RecX, here from Bacteroidota, is a bacterial protein that regulates the recombinase RecA. The site considered here spans several of its helices and the loops between them, mixing charged and polar side chains with exposed hydrophobic ones.

Target sequence: MAKQLIYTVKEGKSRGAKYCAMQERSQQQLRDKLYDWGLHGDEVEEVISWLISEDFINEERFAQSYVRGHFRQKKWGRLKIKQGLEQKKISTYCIKIGMKEIDNEAYQDTINSLLEKKWKTLKESNQYIKKQKAVRYLLQKGYESDLVWEAIKKLAD

Starting binder sequence: MTAEEAVKAFEDVIELAKKAYELGIKPSKISFNFEVDDDGVTSNANIPKGLIFLGLKKEDGEFFMEVNGEKVKVPESKAREIIEQFKELIEMQ

Modelled complex:
Amino acid sequence: MAKQLIYTVKEGKSRGAKYCAMQERSQQQLRDKLYDWGLHGDEVEEVISWLISEDFINEERFAQSYVRGHFRQKKWGRLKIKQGLEQKKISTYCIKIGMKEIDNEAYQDTINSLLEKKWKTLKESNQYIKKQKAVRYLLQKGYESDLVWEAIKKLAD
Amino acid sequence: MTAEEAVKAFEDVIELAKKAYELGIKPSKISFNFEVDDDGVTSNANIPKGLIFLGLKKEDGEFFMEVNGEKVKVPESKAREIIEQFKELIEMQ
């Protein structure tokens, strides 16, 4: 349960800077935190504007870090990563910048590796159904249908 | 890599994050992103030496740390200590 506090704009700037220093933040995350601290309307916008001008928050940088982490560590495909960034209200422009963090060759290698691993663990005797289950697994992780289907054709030979 | 080396990599990132918070270091210079739950941590940090990717997770009852793609089994007690330290970082806010 958040403490009931009412901070001034000056305190919002100081605490907001520390909040952004601890971890990359989206503007929406910062806005929500400032509301929790009792700021509202123009006060919130002033603090956000100041933190942007001081380079404590940067949505291009946020998107880059988000994409790197979710692809490299969680093995999410682009579609799921994009959905996550959209839910955080990141602009289409910043999403495009963030997606450049994914090397295309590494992306294809990840699809192939995930399919191969999933294929080996499926206990499905019907090959048509086995392919559908493997494809669905990658689609749920956010990989593009055309890339997944192309990859499974090569795997199943 | 050894378990001790992996634990130290996690501890170094935690210490840098604590200092960044305490000193208000701009994320353009040193930045962090991490998520923590009861059995794991995922983190990526952009520090002067470059990008570092840290993963800690439980698989089949055993704990593993991954540092920039190198995976090693670690004692549960060490994994639990690291998880708690990341939870403490989130609570500092």

The binder is a 93-residue miniprotein. Its first strand pairs with the target loop at Gln23 and Glu24, while its second and third strands lie against the target helix carrying Ser65, Arg68 and Gln73. Its two helices gather around target Met22, and a loop reaches target Glu54, Asp55 and Phe56. All structures and outcomes here are computed, with no laboratory measurement. Each variant makes its replacements in the binder, starting from the best design so far.

## Variant 1: Asn33 to Leu

Should Asn33 to Leu be adopted, the target is predicted to be held more tightly. On the binder's first strand, asparagine hydrogen-bonds to target Ser65, whereas leucine rests against both Ser65 and Tyr66. Nearby, binder Glu35 gains a hydrogen bond to target His70, and binder Phe34 loses its packing against target Met22. This spot may suit a nonpolar group better than an amide, which is costly to strip of water. Leu33 is carried forward.

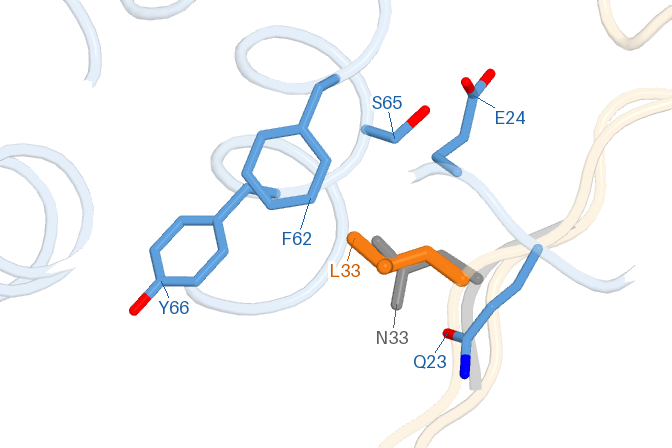
Asn33 to Leu, with the old side chain in gray, the new one in orange, and target Gln23, Glu24, Phe62, Ser65 and Tyr66 in blue. Here and below, any dashes link polar atoms that lie close in one sampled model; a bond that most other predictions lack is treated as absent in the text.

## Variant 2: Glu35 to Asn

Glu35 to Asn is predicted to be binding-neutral. This first-strand glutamate forms a salt bridge with target Lys74 and a hydrogen bond with target His70, while asparagine only leans on the lysine. Those polar bonds apparently add little, perhaps because water competes for them. Glu35 stays.

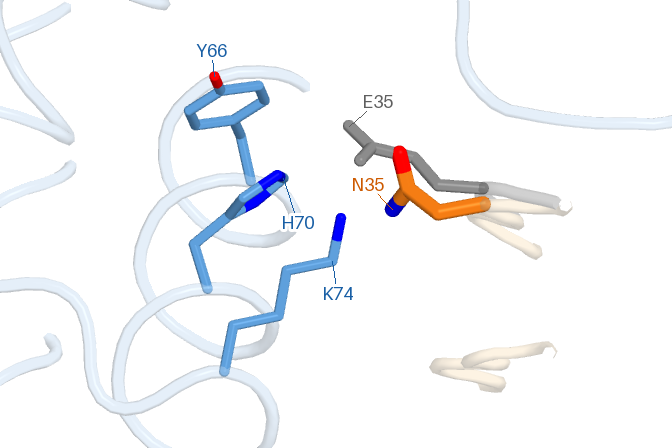
Glu35 to Asn, beside target Tyr66, His70 and Lys74.

## Variant 3: Leu33 to Gln and Phe53 to Thr

Leu33 to Gln with Phe53 to Thr is likely a large setback. Glutamine returns an amide to position 33, though it does bond to the backbone of target Tyr66. On the binder's third strand, phenylalanine lies across target Arg68, Arg72 and Gln73, of which the small threonine reaches only Arg72. Either the added polarity or the lost aromatic cover could be responsible, and neither replacement is kept.

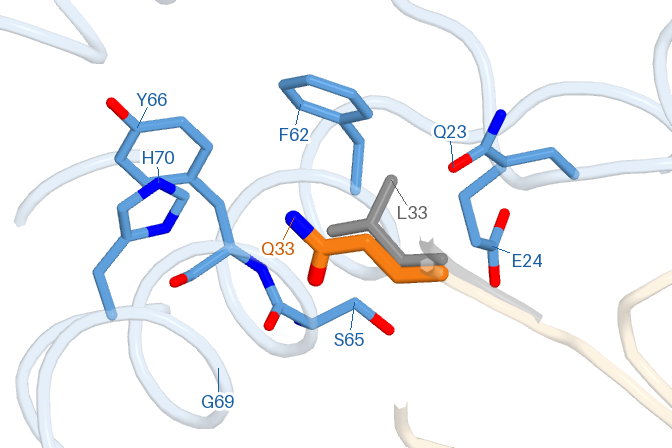
Leu33 to Gln, among target residues including Phe62, Ser65 and Tyr66.

## Variant 4: Phe34 to Trp and Asn44 to Gln

Modelling Phe34 to Trp with Asn44 to Gln places the pair above the best design so far. Tryptophan preserves the first strand's contacts with target Gln23 and extends its larger ring onto target Met22. On the second strand, glutamine keeps the hydrogen bond to the backbone of target Ser65, and its extra methylene lets it also press against that serine and bond to target Arg68. This comparison cannot divide the credit, and both replacements are carried forward.

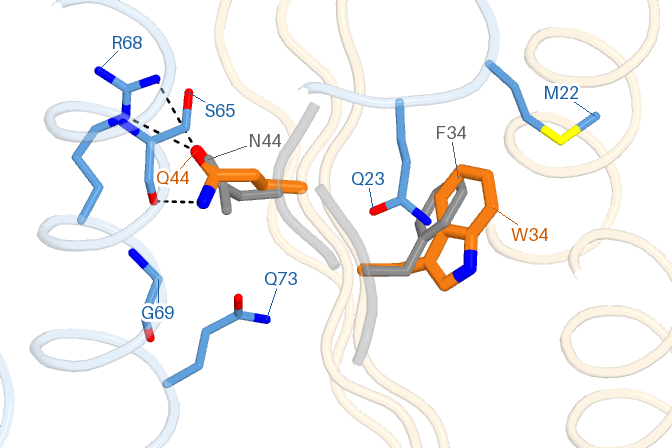
Phe34 to Trp and Asn44 to Gln, with target Met22, Gln23, Ser65, Arg68, Gly69 and Gln73.

## Variant 5: Gly55 to Gln

With Gly55 to Gln, binding is expected to stay level with the best design so far. The third-strand glycine hardly reaches target Gln73, whereas glutamine lies against it and bonds to its backbone. The cost of ordering a flexible side chain may cancel the new contacts. Gly55 stays.

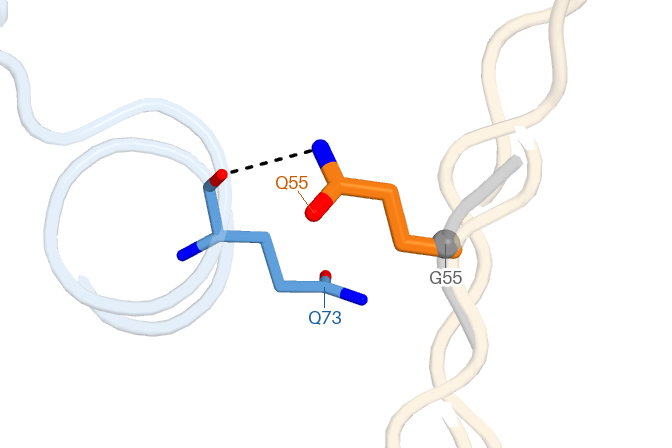
Gly55 to Gln, next to target Gln73.

## Variant 6: Tyr21 to His and Gln44 to Asn

For Tyr21 to His with Gln44 to Asn, the prediction is a setback. On the binder's first helix, histidine meets target Lys18 and Met22 as tyrosine does. The shorter asparagine retains the bond to the backbone of target Ser65 but gives up the packing there and the bond to target Arg68. The contacts point toward position 44, although the pair does not isolate it. Both replacements are dropped.

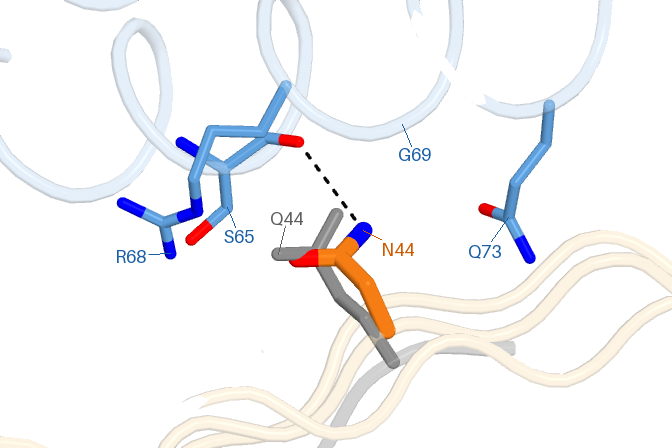
Gln44 to Asn, with target Ser65, Arg68, Gly69 and Gln73.

## Variant 7: Leu33 to Ala

Should Leu33 to Ala be adopted, the target is predicted to be held about as tightly. Alanine gives up leucine's packing against target Ser65 and Tyr66 and only grazes target Gln23 and Ser65. This suggests that the earlier gain at this position owes more to removing asparagine than to adding bulk. Leu33 stays.

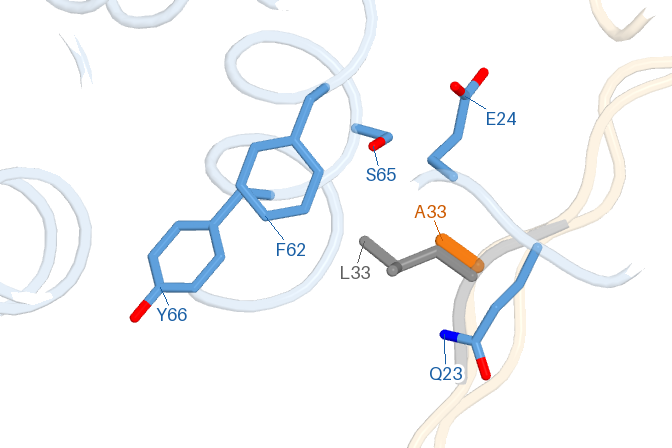
Leu33 to Ala, facing target Gln23, Glu24, Phe62, Ser65 and Tyr66.

## Variant 8: Lys26 to Gly

Lys26 to Gly is a predicted loss for binding. This loop lysine forms a salt bridge with target Glu54, bonds to its backbone and lies along target Phe56. Glycine only brushes that ring. Binder Ser28 also loses its hydrogen bond to target Asp55, although binder Pro27 picks up target Arg61. The long, positive side chain probably anchors the loop on this acidic patch, and Lys26 is retained.

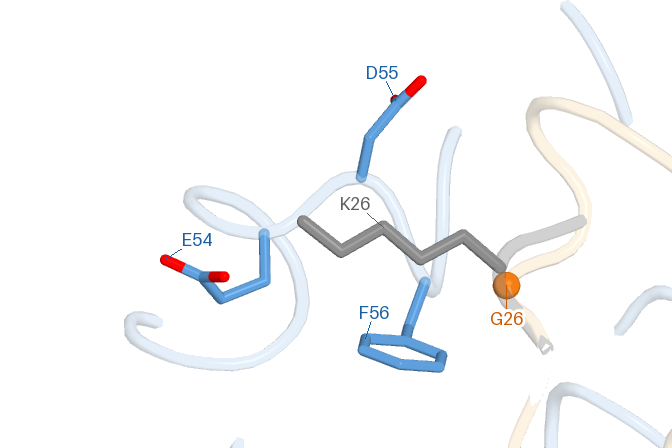
Lys26 to Gly, beside target Glu54, Asp55 and Phe56.

## Variant 9: Tyr21 to His and Leu33 to Val

Tyr21 to His with Leu33 to Val is likely a setback. Histidine again keeps the contacts with target Lys18 and Met22. The branched valine sits against target Glu24 instead of Ser65 and Tyr66, and binder Glu35 loses its bond to target His70. Similar losses are tolerated in earlier variants, so the cause may be valine's shape or histidine's smaller, more polar ring. Neither is kept.

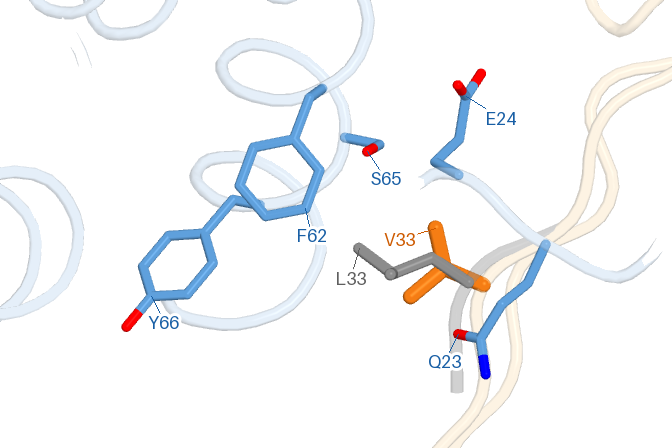
Leu33 to Val, with target Gln23, Glu24, Phe62, Ser65 and Tyr66.

## Variant 10: Ile25 to Val and Gln44 to Arg

Modelling Ile25 to Val with Gln44 to Arg places the pair far below the best design so far. The loop isoleucine only skims target Ala21 and Phe56, while the glutamine bonds to target Ser65 and Arg68. The variant cannot be reliably positioned on the target, so its contacts are unknown. A bulky positive group beside target Arg68 is a plausible but unproven cause. Both replacements are dropped.

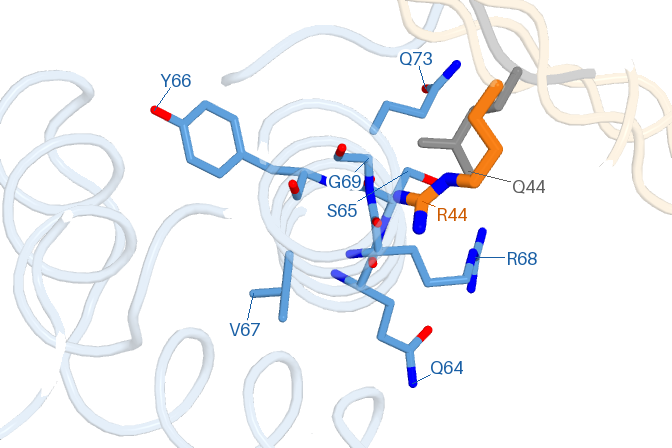
Gln44 to Arg, with the variant laid onto the earlier design's pose near target Ser65, Arg68 and Gln73.

## Variant 11: Gln44 to Asn

With Gln44 to Asn alone, binding is expected to decrease. Asparagine again reaches the backbone of target Ser65 but loses the packing against it and the bond to target Arg68. This isolates a contribution from binder Gln44, probably through its longer reach, while leaving the separate effects of binder Trp34 and His21 unsettled. Gln44 stays.

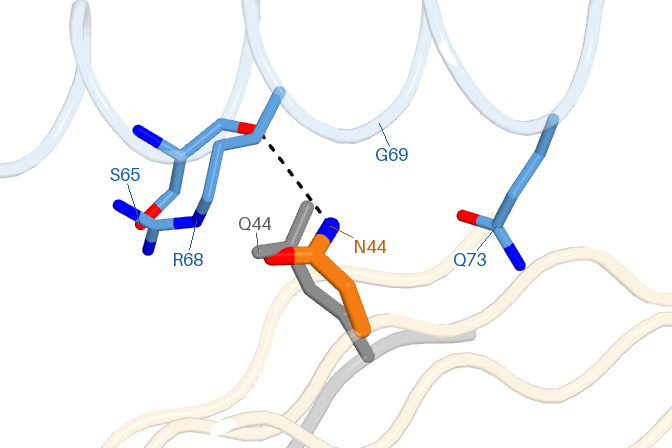
Gln44 to Asn, facing target Ser65, Arg68, Gly69 and Gln73.

## Variant 12: Pro27 to Ile

For Pro27 to Ile, the prediction is a large setback. The loop proline rests on target Phe56, whereas isoleucine finds no stable partner. Binder Lys26 and Ser28 lose their bonds to target Glu54 and Asp55, and the lysine instead pairs with target Glu24, close to the like charge of target Arg61. Proline's rigid ring probably holds the loop in the shape its neighbors need. Pro27 is retained.

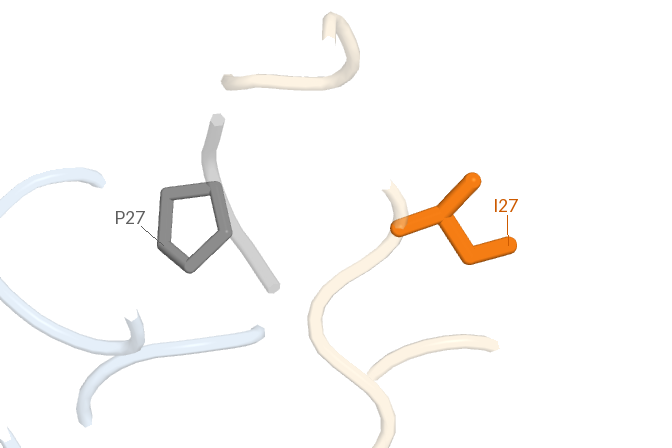
Pro27 to Ile, with the old binder laid onto the new pose and no target residue close enough to be drawn.

## Variant 13: Ala17 to Met

Should Ala17 to Met be adopted, the target is predicted to be held more tightly. At this first-helix position, both side chains make only glancing contact with target Met22, so direct contacts do not explain the gain. The effect may be indirect, since binder Pro27 now meets target Cys20 and binder Trp34 bonds to the backbone of target Met22. Met17 is carried forward.

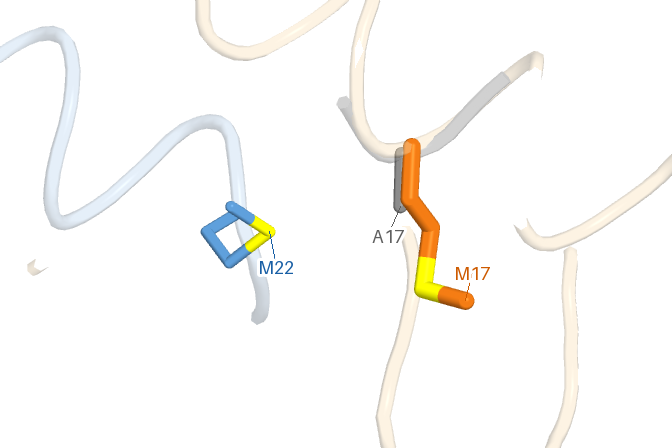
Ala17 to Met, near target Met22.

## Variant 14: Lys26 to Arg and Asn46 to Asp

Lys26 to Arg with Asn46 to Asp is predicted to be binding-neutral. Arginine reproduces lysine's contacts with target Glu54 and Phe56, consistent with a preference for length and positive charge. On the second strand, aspartate stays at the fringe of target Arg68, as asparagine does, and forms no salt bridge. Neither replacement is kept.

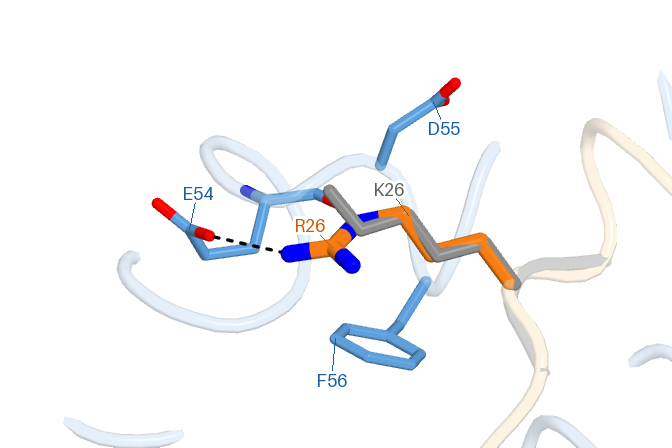
Lys26 to Arg, beside target Glu54, Asp55 and Phe56.

## Variant 15: Leu33 to Met

Modelling Leu33 to Met places it level with the best design so far. Methionine keeps the packing against target Ser65 and Tyr66 and extends it to target Glu24 and Phe62. As with alanine, the amount of nonpolar contact here seems to matter little. Leu33 stays.

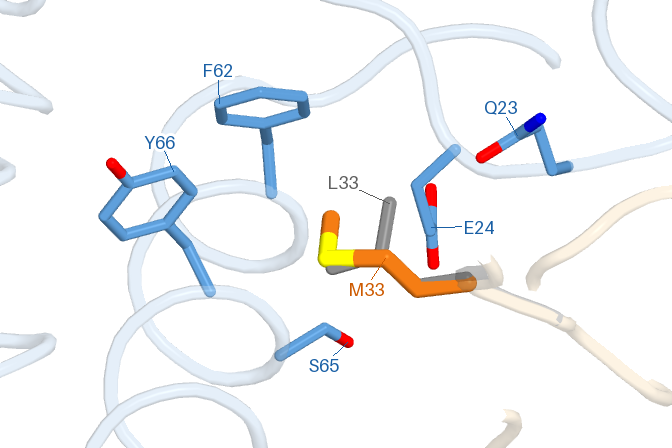
Leu33 to Met, among target Gln23, Glu24, Phe62, Ser65 and Tyr66.

## Variant 16: Tyr21 to Phe

With Tyr21 to Phe, binding is expected to stay about level. Both rings lie against target Lys18 and Met22, which suggests that the aromatic surface does the work and the hydroxyl is dispensable. Tyr21 stays.

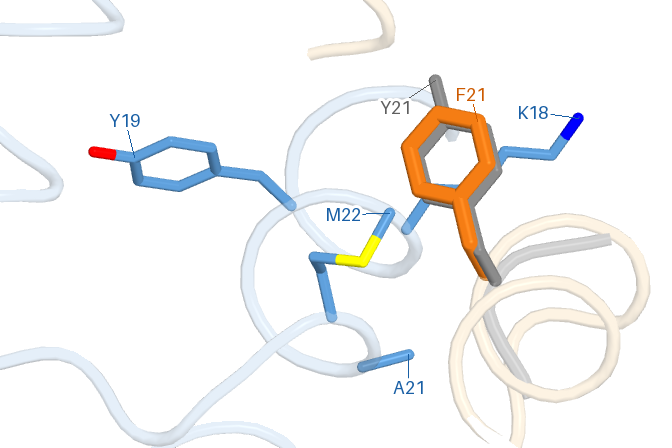
Tyr21 to Phe, with target Lys18, Tyr19, Ala21 and Met22.

## What the target wants from a binder

The best design overall is variant 13, which carries Ala17 to Met, Asn33 to Leu, Phe34 to Trp and Asn44 to Gln. It is predicted to bind far better than the starting design, and its interface is modelled with confidence.

Final binder sequence: MTAEEAVKAFEDVIELMKKAYELGIKPSKISFLWEVDDDGVTSQANIPKGLIFLGLKKEDGEFFMEVNGEKVKVPESKAREIIEQFKELIEMQ

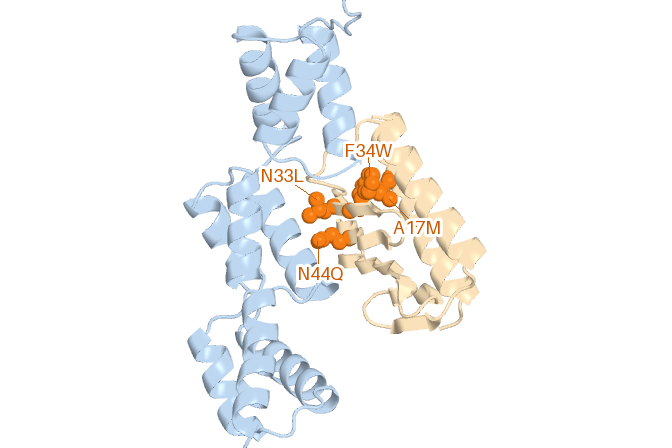
The final complex, with the target in pale blue, the binder in pale orange and the side chains that differ from the start as orange spheres.

At target Glu54, Asp55 and Phe56, the predictions favor a binder loop with proline at position 27 and a long positive side chain, lysine or arginine, at 26. Beside target Ser65 and Arg68, they favor glutamine at binder position 44, and leucine, alanine or methionine over asparagine at 33. Around target Met22, they favor methionine at binder position 17 and accept tyrosine or phenylalanine at 21. Binder Trp34 and Phe53 provide broad aromatic contacts, although neither is tested alone.

The predictions argue against glycine at binder position 26, isoleucine at 27 and asparagine at 44. Histidine at 21, valine at 25, glutamine or valine at 33, arginine at 44 and threonine at 53 are suspect, but appear only in losing pairs. Extra contacts at 33 or 55 bring no predicted gain, so the priorities are a firmly shaped, charged loop, an amide long enough to reach target Arg68, and hydrophobic cover around target Met22.